The target was a MoaD/ThiS family protein from Planctomycetia.

Target sequence: MINITVEFFGIPRQRTGEAEASVSLGNDQGTLAGLLHQLSRDFIDFGDTCVVDGQLDPLYIANRDGEEFLTDPASTLKDGDRILILSSDAGG

Starting antibody Fv, with each chain numbered sequentially: VH: EVQLLESGGGLVQPGGSLRLTCATSGFSSDNYALSWVRQAPGKGLEWVSSYVEIIGRTYYADSVKGRFTISRDNSKSTLSLHMNSLRAEDSALYFCAKFQITPGKHLYSHSWGQGTLVTVSS VL: DIQMTQSPSTLSASVGDRVTITCRASQSNIKFLAWYQQKPGKAPKLLIYTTSNLESGVPSRFSGSGSGTEFTLTISSLQPDDFATYYCQHSTLKRSTFGQGTKVEIK

Every structure and every shift in binding here was predicted by computation, not measured.

## Design 1: Two peripheral positions

We began with heavy-chain A33I and light-chain F32Y, where neither original residue kept hold of the target. If I had to sum up the predicted binding in a word, it'd be better, and this became the incumbent. The new side chains made no lasting contact either, but heavy-chain Ile55 gained the target's Leu84, and heavy-chain Ile101 formed a backbone hydrogen bond with its Asp89. Any benefit was probably indirect, perhaps through loop positioning.

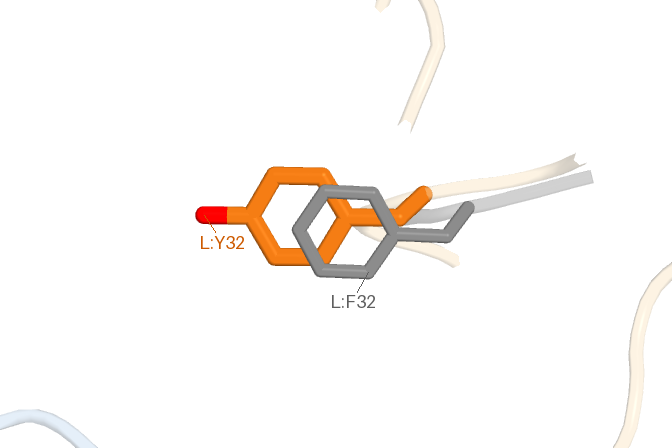
Light-chain F32Y, with the old side chain gray and the new one orange; target residues are blue in close-ups, though none lay near enough here. Here and below, any dashes link polar atoms that lie close in one sampled model; only those that persist from model to model count as bonds in the text.

## Design 2: A pair of arginines

Next came heavy-chain N31R and I54R. Asn31 had rested against the target's Ser87, Ser88 and Asp89, hydrogen-bonding to the Ser88 backbone, while Ile54 touched its Leu86. Compared with the incumbent, the pair was predicted to reduce affinity sharply. No reliable binding arrangement emerged, so I can only suspect that long, charged side chains fitted these close contacts poorly.

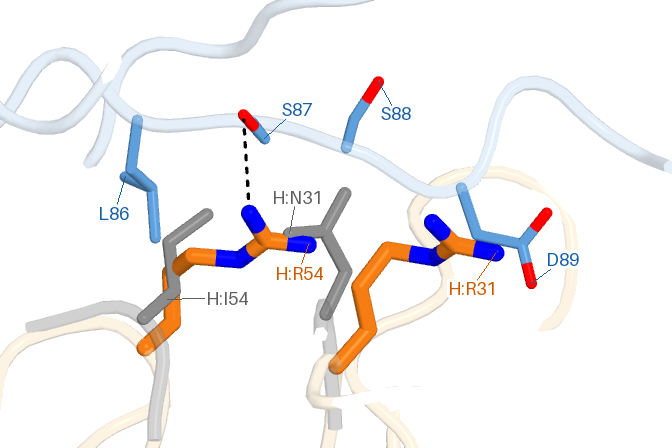
Heavy-chain N31R and I54R, with target Leu86, Ser87, Ser88 and Asp89.

## Design 3: Heavy-chain isoleucines

In heavy-chain I55A and I101L, the first isoleucine had covered the target's Phe9 and Leu84, and the second had touched its Ile61 and bonded to the Asp89 backbone. Benchmarked against the incumbent, this variant ranked far lower for predicted binding. Leu101 kept its contacts and added Phe69, but Ala55 no longer reached Leu84. Reduced hydrophobic coverage was a plausible cause.

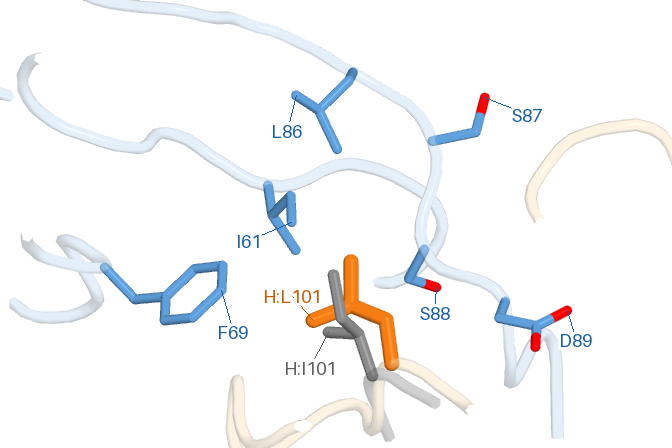
Heavy-chain I101L, with target residues including Ile61, Phe69 and Asp89.

## Design 4: Basic side chains

Heavy-chain I101R replaced that same neighbor of the target's Ile61, and light-chain R95K replaced an arginine salt-bridged to the target's Glu67. Flag on these changes: a large predicted affinity loss. Arg101 touched Phe69 but gave up Ile61 and the Asp89 bond, and Lys95 lost the bridge. Positive charge alone may not have substituted for arginine's reach and forked tip.

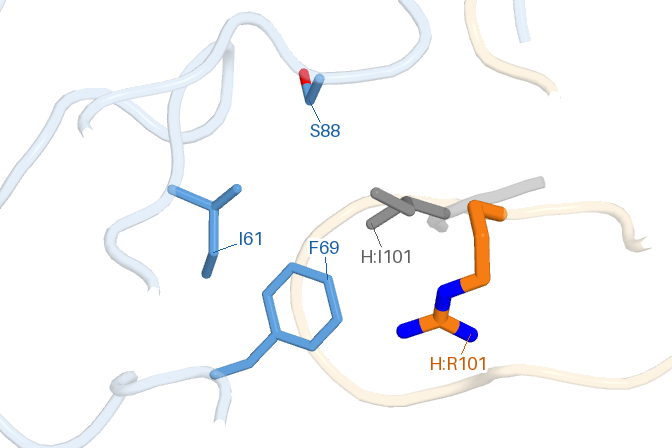
Heavy-chain I101R, with target Ile61, Phe69 and Ser88.

## Design 5: Like for like

Heavy-chain I54V shortened the residue against the target's Leu86, while heavy-chain K105R replaced a lysine that grazed its Phe69. In a word, the predicted effect was neutral, and the incumbent stayed. Val54 still met Leu86, and Arg105 found no stable partner. A slightly smaller branched hydrophobe apparently sufficed at 54.

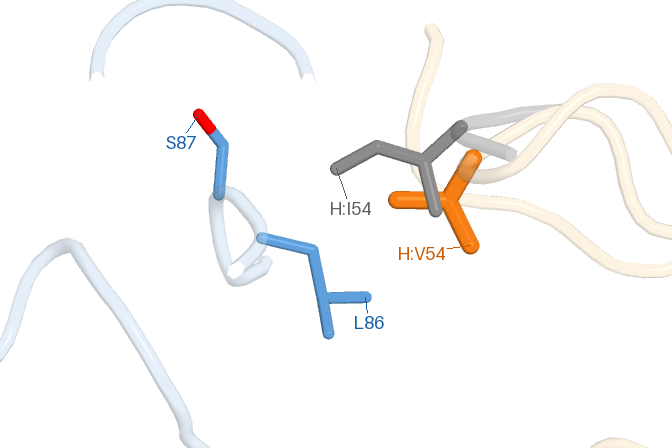
Heavy-chain I54V, with target Leu86 and Ser87.

## Design 6: Aromatic rings

Heavy-chain I54W revisited the contact with the target's Leu86. Alongside it, light-chain L93Y replaced a leucine nestled among the target's Asn63, Gly66 and Phe69, and backbone-bonded to Gly66. Relative to the incumbent, these changes were expected to cut affinity severely. The complex could not be modelled with confidence; either ring might have been too bulky.

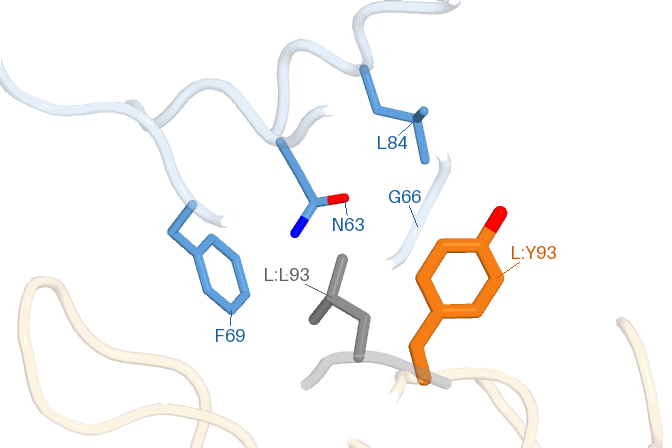
Light-chain L93Y, with target Asn63, Gly66, Phe69 and Leu84.

## Design 7: Both third loops

Heavy-chain I101L returned to the site beside the target's Ile61, now with light-chain L93R at the leucine against its Asn63, Gly66 and Phe69. Against the incumbent, this variant ranked much lower for computed binding. Its placement was uncertain. Leu101 had allowed a defined complex in design 3, so a charge in leucine's place at 93 was my stronger suspect.

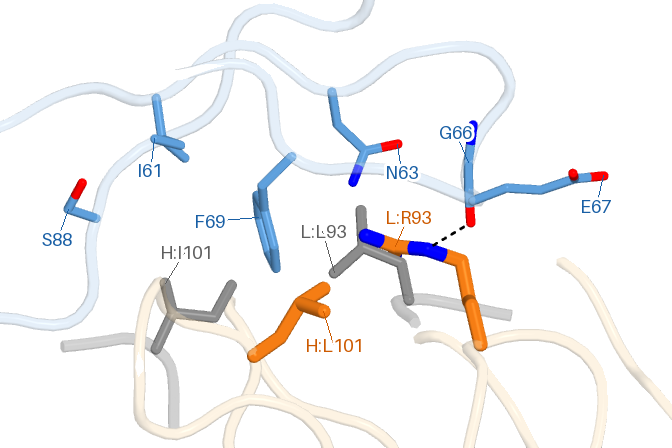
Light-chain L93R and heavy-chain I101L, with target residues including Ile61, Asn63, Gly66 and Phe69.

## Design 8: The second heavy-chain loop

Heavy-chain I55V trimmed the residue spanning the target's Phe9 and Leu84, and heavy-chain R57G removed the arginine paired with its Glu7. The flag here was a steep predicted drop in affinity. Val55 held only Phe9, the Glu7 salt bridge vanished, and light-chain Lys94 lost its bridge to the target's Asp65. New light-chain contacts with the target's Glu68 and Phe69 apparently could not compensate.

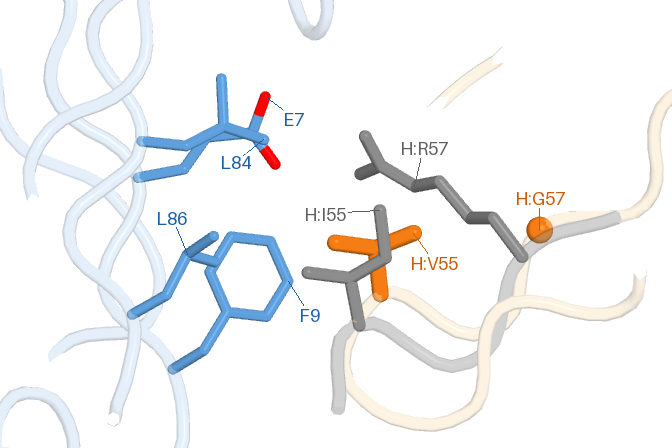
Heavy-chain I55V and R57G, with target Glu7, Phe9, Leu84 and Leu86.

## Design 9: One larger, one smaller

Heavy-chain N31R altered the contact with the target's Ser87 through Asp89, and light-chain L93A shrank the leucine against its Asn63, Gly66 and Phe69. My summary of the predicted binding would be much worse. Again there was no trustworthy complex. Arginine might have crowded one site, or alanine left a gap at the other.

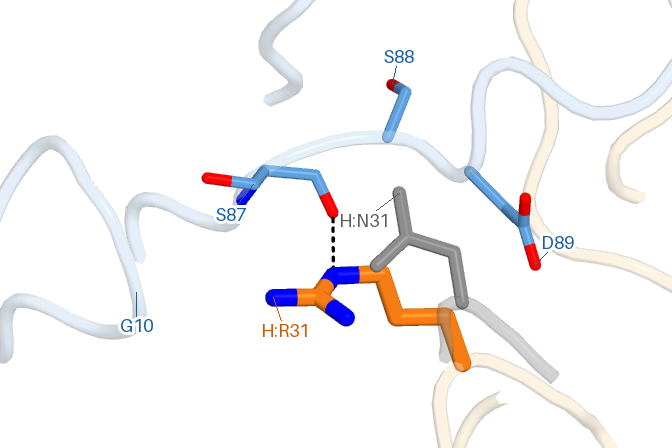
Heavy-chain N31R, with target Gly10, Ser87, Ser88 and Asp89.

## Design 10: Prolines

Heavy-chain Q100P and T102P replaced residues that only brushed the target's Asp89. Compared with the incumbent, they were predicted to roughly preserve affinity, and were not kept. The antibody shifted: heavy-chain Pro102 and light-chain Tyr32 met the target's Phe69, and heavy-chain Pro103 met its Ile61. Meanwhile heavy-chain Leu107 left Phe69 and the backbone bond to Asp89 disappeared, so gains and losses may have cancelled.

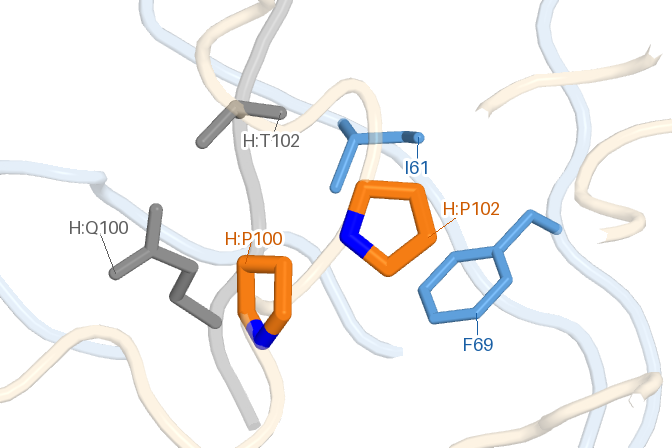
Heavy-chain Q100P and T102P, with target Ile61 and Phe69 and the old binder overlaid on the new pose.

## Design 11: Opposite charges

Heavy-chain S29K changed a serine at the fringe of the target's Asp89, and heavy-chain I55E changed the isoleucine over its Phe9 and Leu84. This variant ranked well below the incumbent, a large loss in predicted binding. Lys29 found no partner, Glu55 kept only Phe9, and heavy-chain Asn31 let go of the target's Ser88 and Asp89. A carboxylate probably suited the hydrophobic patch badly.

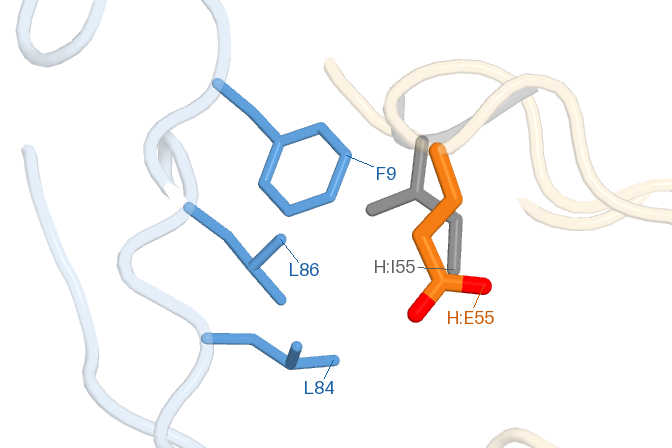
Heavy-chain I55E, with target Phe9, Leu84 and Leu86.

## Design 12: The third light-chain loop

Light-chain T92I and R95L both concerned the target's Glu67: Thr92 had leaned against it while hydrogen-bonding to the Gly66 backbone, and Arg95 had salt-bridged it. Flag on this pair: a major loss of expected affinity. Ile92 still touched Glu67, but both polar bonds were gone. Hydrocarbon side chains could supply neither, which likely explained the result.

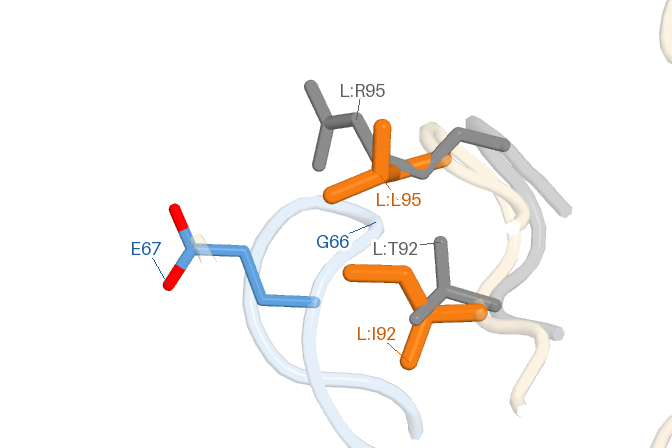
Light-chain T92I and R95L, with target Gly66 and Glu67.

## Design 13: Tyrosine and glutamine

Heavy-chain S29Y and I55Q returned to the serine skimming the target's Asp89 and the isoleucine covering its Phe9 and Leu84. Summed up, predicted binding was far worse. Tyr29 reached the target's Gly91, but Gln55 missed Leu84, as alanine, valine and glutamate had. That pattern suggested a need for both size and hydrophobicity at 55.

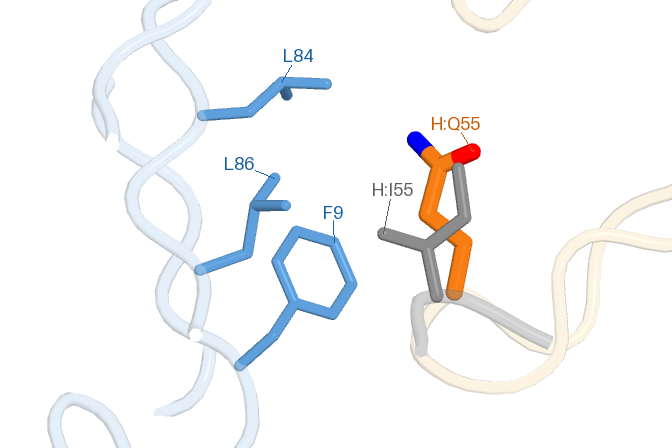
Heavy-chain I55Q, with target Phe9, Leu84 and Leu86.

## Design 14: Removing charges

Heavy-chain K105L replaced the lysine glancing off the target's Phe69, and light-chain E55Q altered a residue with no persistent target contact. Next to the incumbent, the pair was predicted to reduce affinity. Yet Leu105 settled against the target's Ile61, Phe69 and Thr71, while Gln55 remained unengaged. The contacts did not explain this outcome.

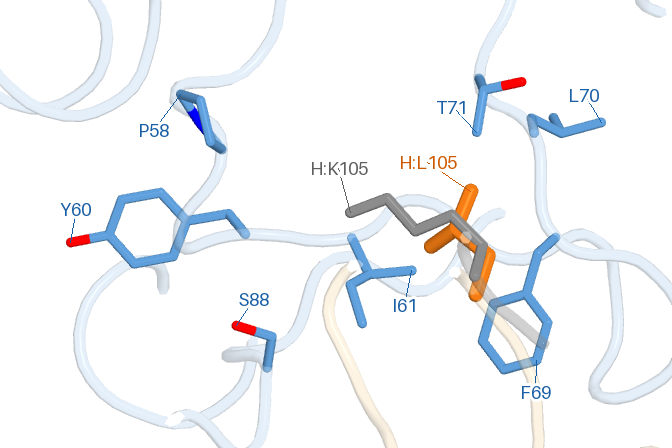
Heavy-chain K105L, with target residues including Pro58, Ile61, Phe69 and Thr71.

## Design 15: The first heavy-chain loop

Heavy-chain S29K came paired with heavy-chain N31A. Ser29 had lightly contacted the target's Asp89, while Asn31 lay along Ser87 through Asp89 and bonded to the Ser88 backbone. Benchmarked against the incumbent, this variant ranked higher for predicted binding and replaced it.

Lys29 and Ala31 formed backbone-to-backbone hydrogen bonds with the target's Ala90 and Ser88, respectively. Heavy-chain Ile101 lost its Asp89 bond, and heavy-chain Asp30 sat near that like-charged residue. The small alanine may have let the backbones pair, though neither change was tested alone.

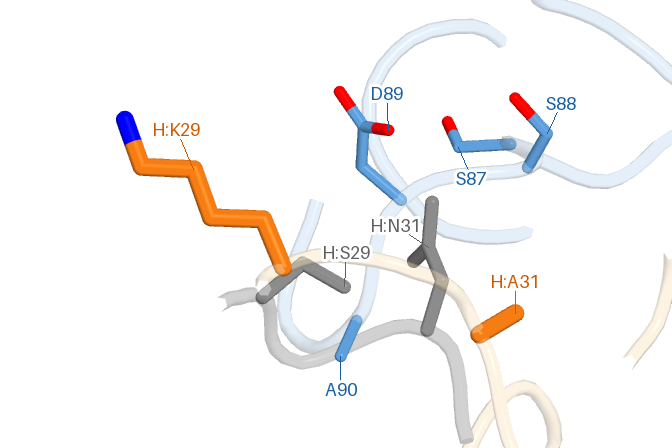
Heavy-chain S29K and N31A, with target Ser87, Ser88, Asp89 and Ala90.

## What the predictions favored

Design 15 was the best overall, carrying heavy-chain S29K, N31A and A33I plus light-chain F32Y. Its predicted binding was far better than the start's, with moderate confidence in the interface.

Final sequence: VH: EVQLLESGGGLVQPGGSLRLTCATSGFSKDAYILSWVRQAPGKGLEWVSSYVEIIGRTYYADSVKGRFTISRDNSKSTLSLHMNSLRAEDSALYFCAKFQITPGKHLYSHSWGQGTLVTVSS VL: DIQMTQSPSTLSASVGDRVTITCRASQSNIKYLAWYQQKPGKAPKLLIYTTSNLESGVPSRFSGSGSGTEFTLTISSLQPDDFATYYCQHSTLKRSTFGQGTKVEIK

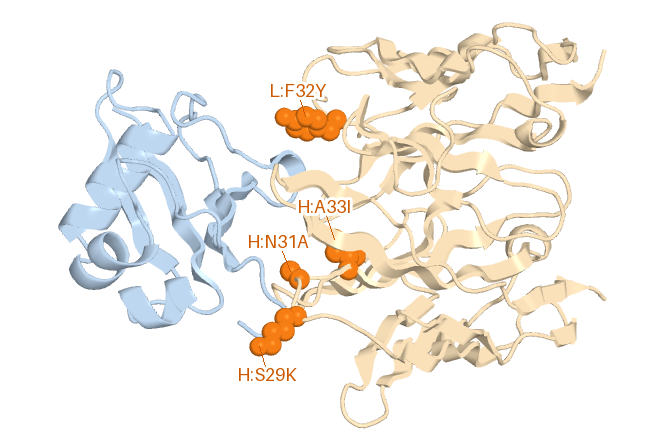
The whole final complex, with the target pale blue, the binder pale orange and side chains differing from the start as orange spheres.

Because changes came in pairs, preferences at single positions remained inferences. On the heavy chain, the predictions favored isoleucine at 55 over the target's Phe9 and Leu84, a branched hydrophobe at 54 against Leu86, and arginine at 57 opposite Glu7. Lysine at 29 with alanine at 31 suited backbone pairing along the target's tail. Heavy-chain Ile101 was best left alone, and Lys105 and Leu107 covered the target's Phe69.

On the light chain, they favored leucine at 93 among the target's Asn63, Gly66 and Phe69, threonine at 92 bonding to Gly66, and Lys94 and Arg95 answering the acidic Asp65 and Glu67.

The predictions argued against bulky or charged replacements at heavy-chain 31 and 54, smaller or polar ones at heavy-chain 55, replacing light-chain Leu93, and giving up the salt bridges to the target's Glu7 and Glu67.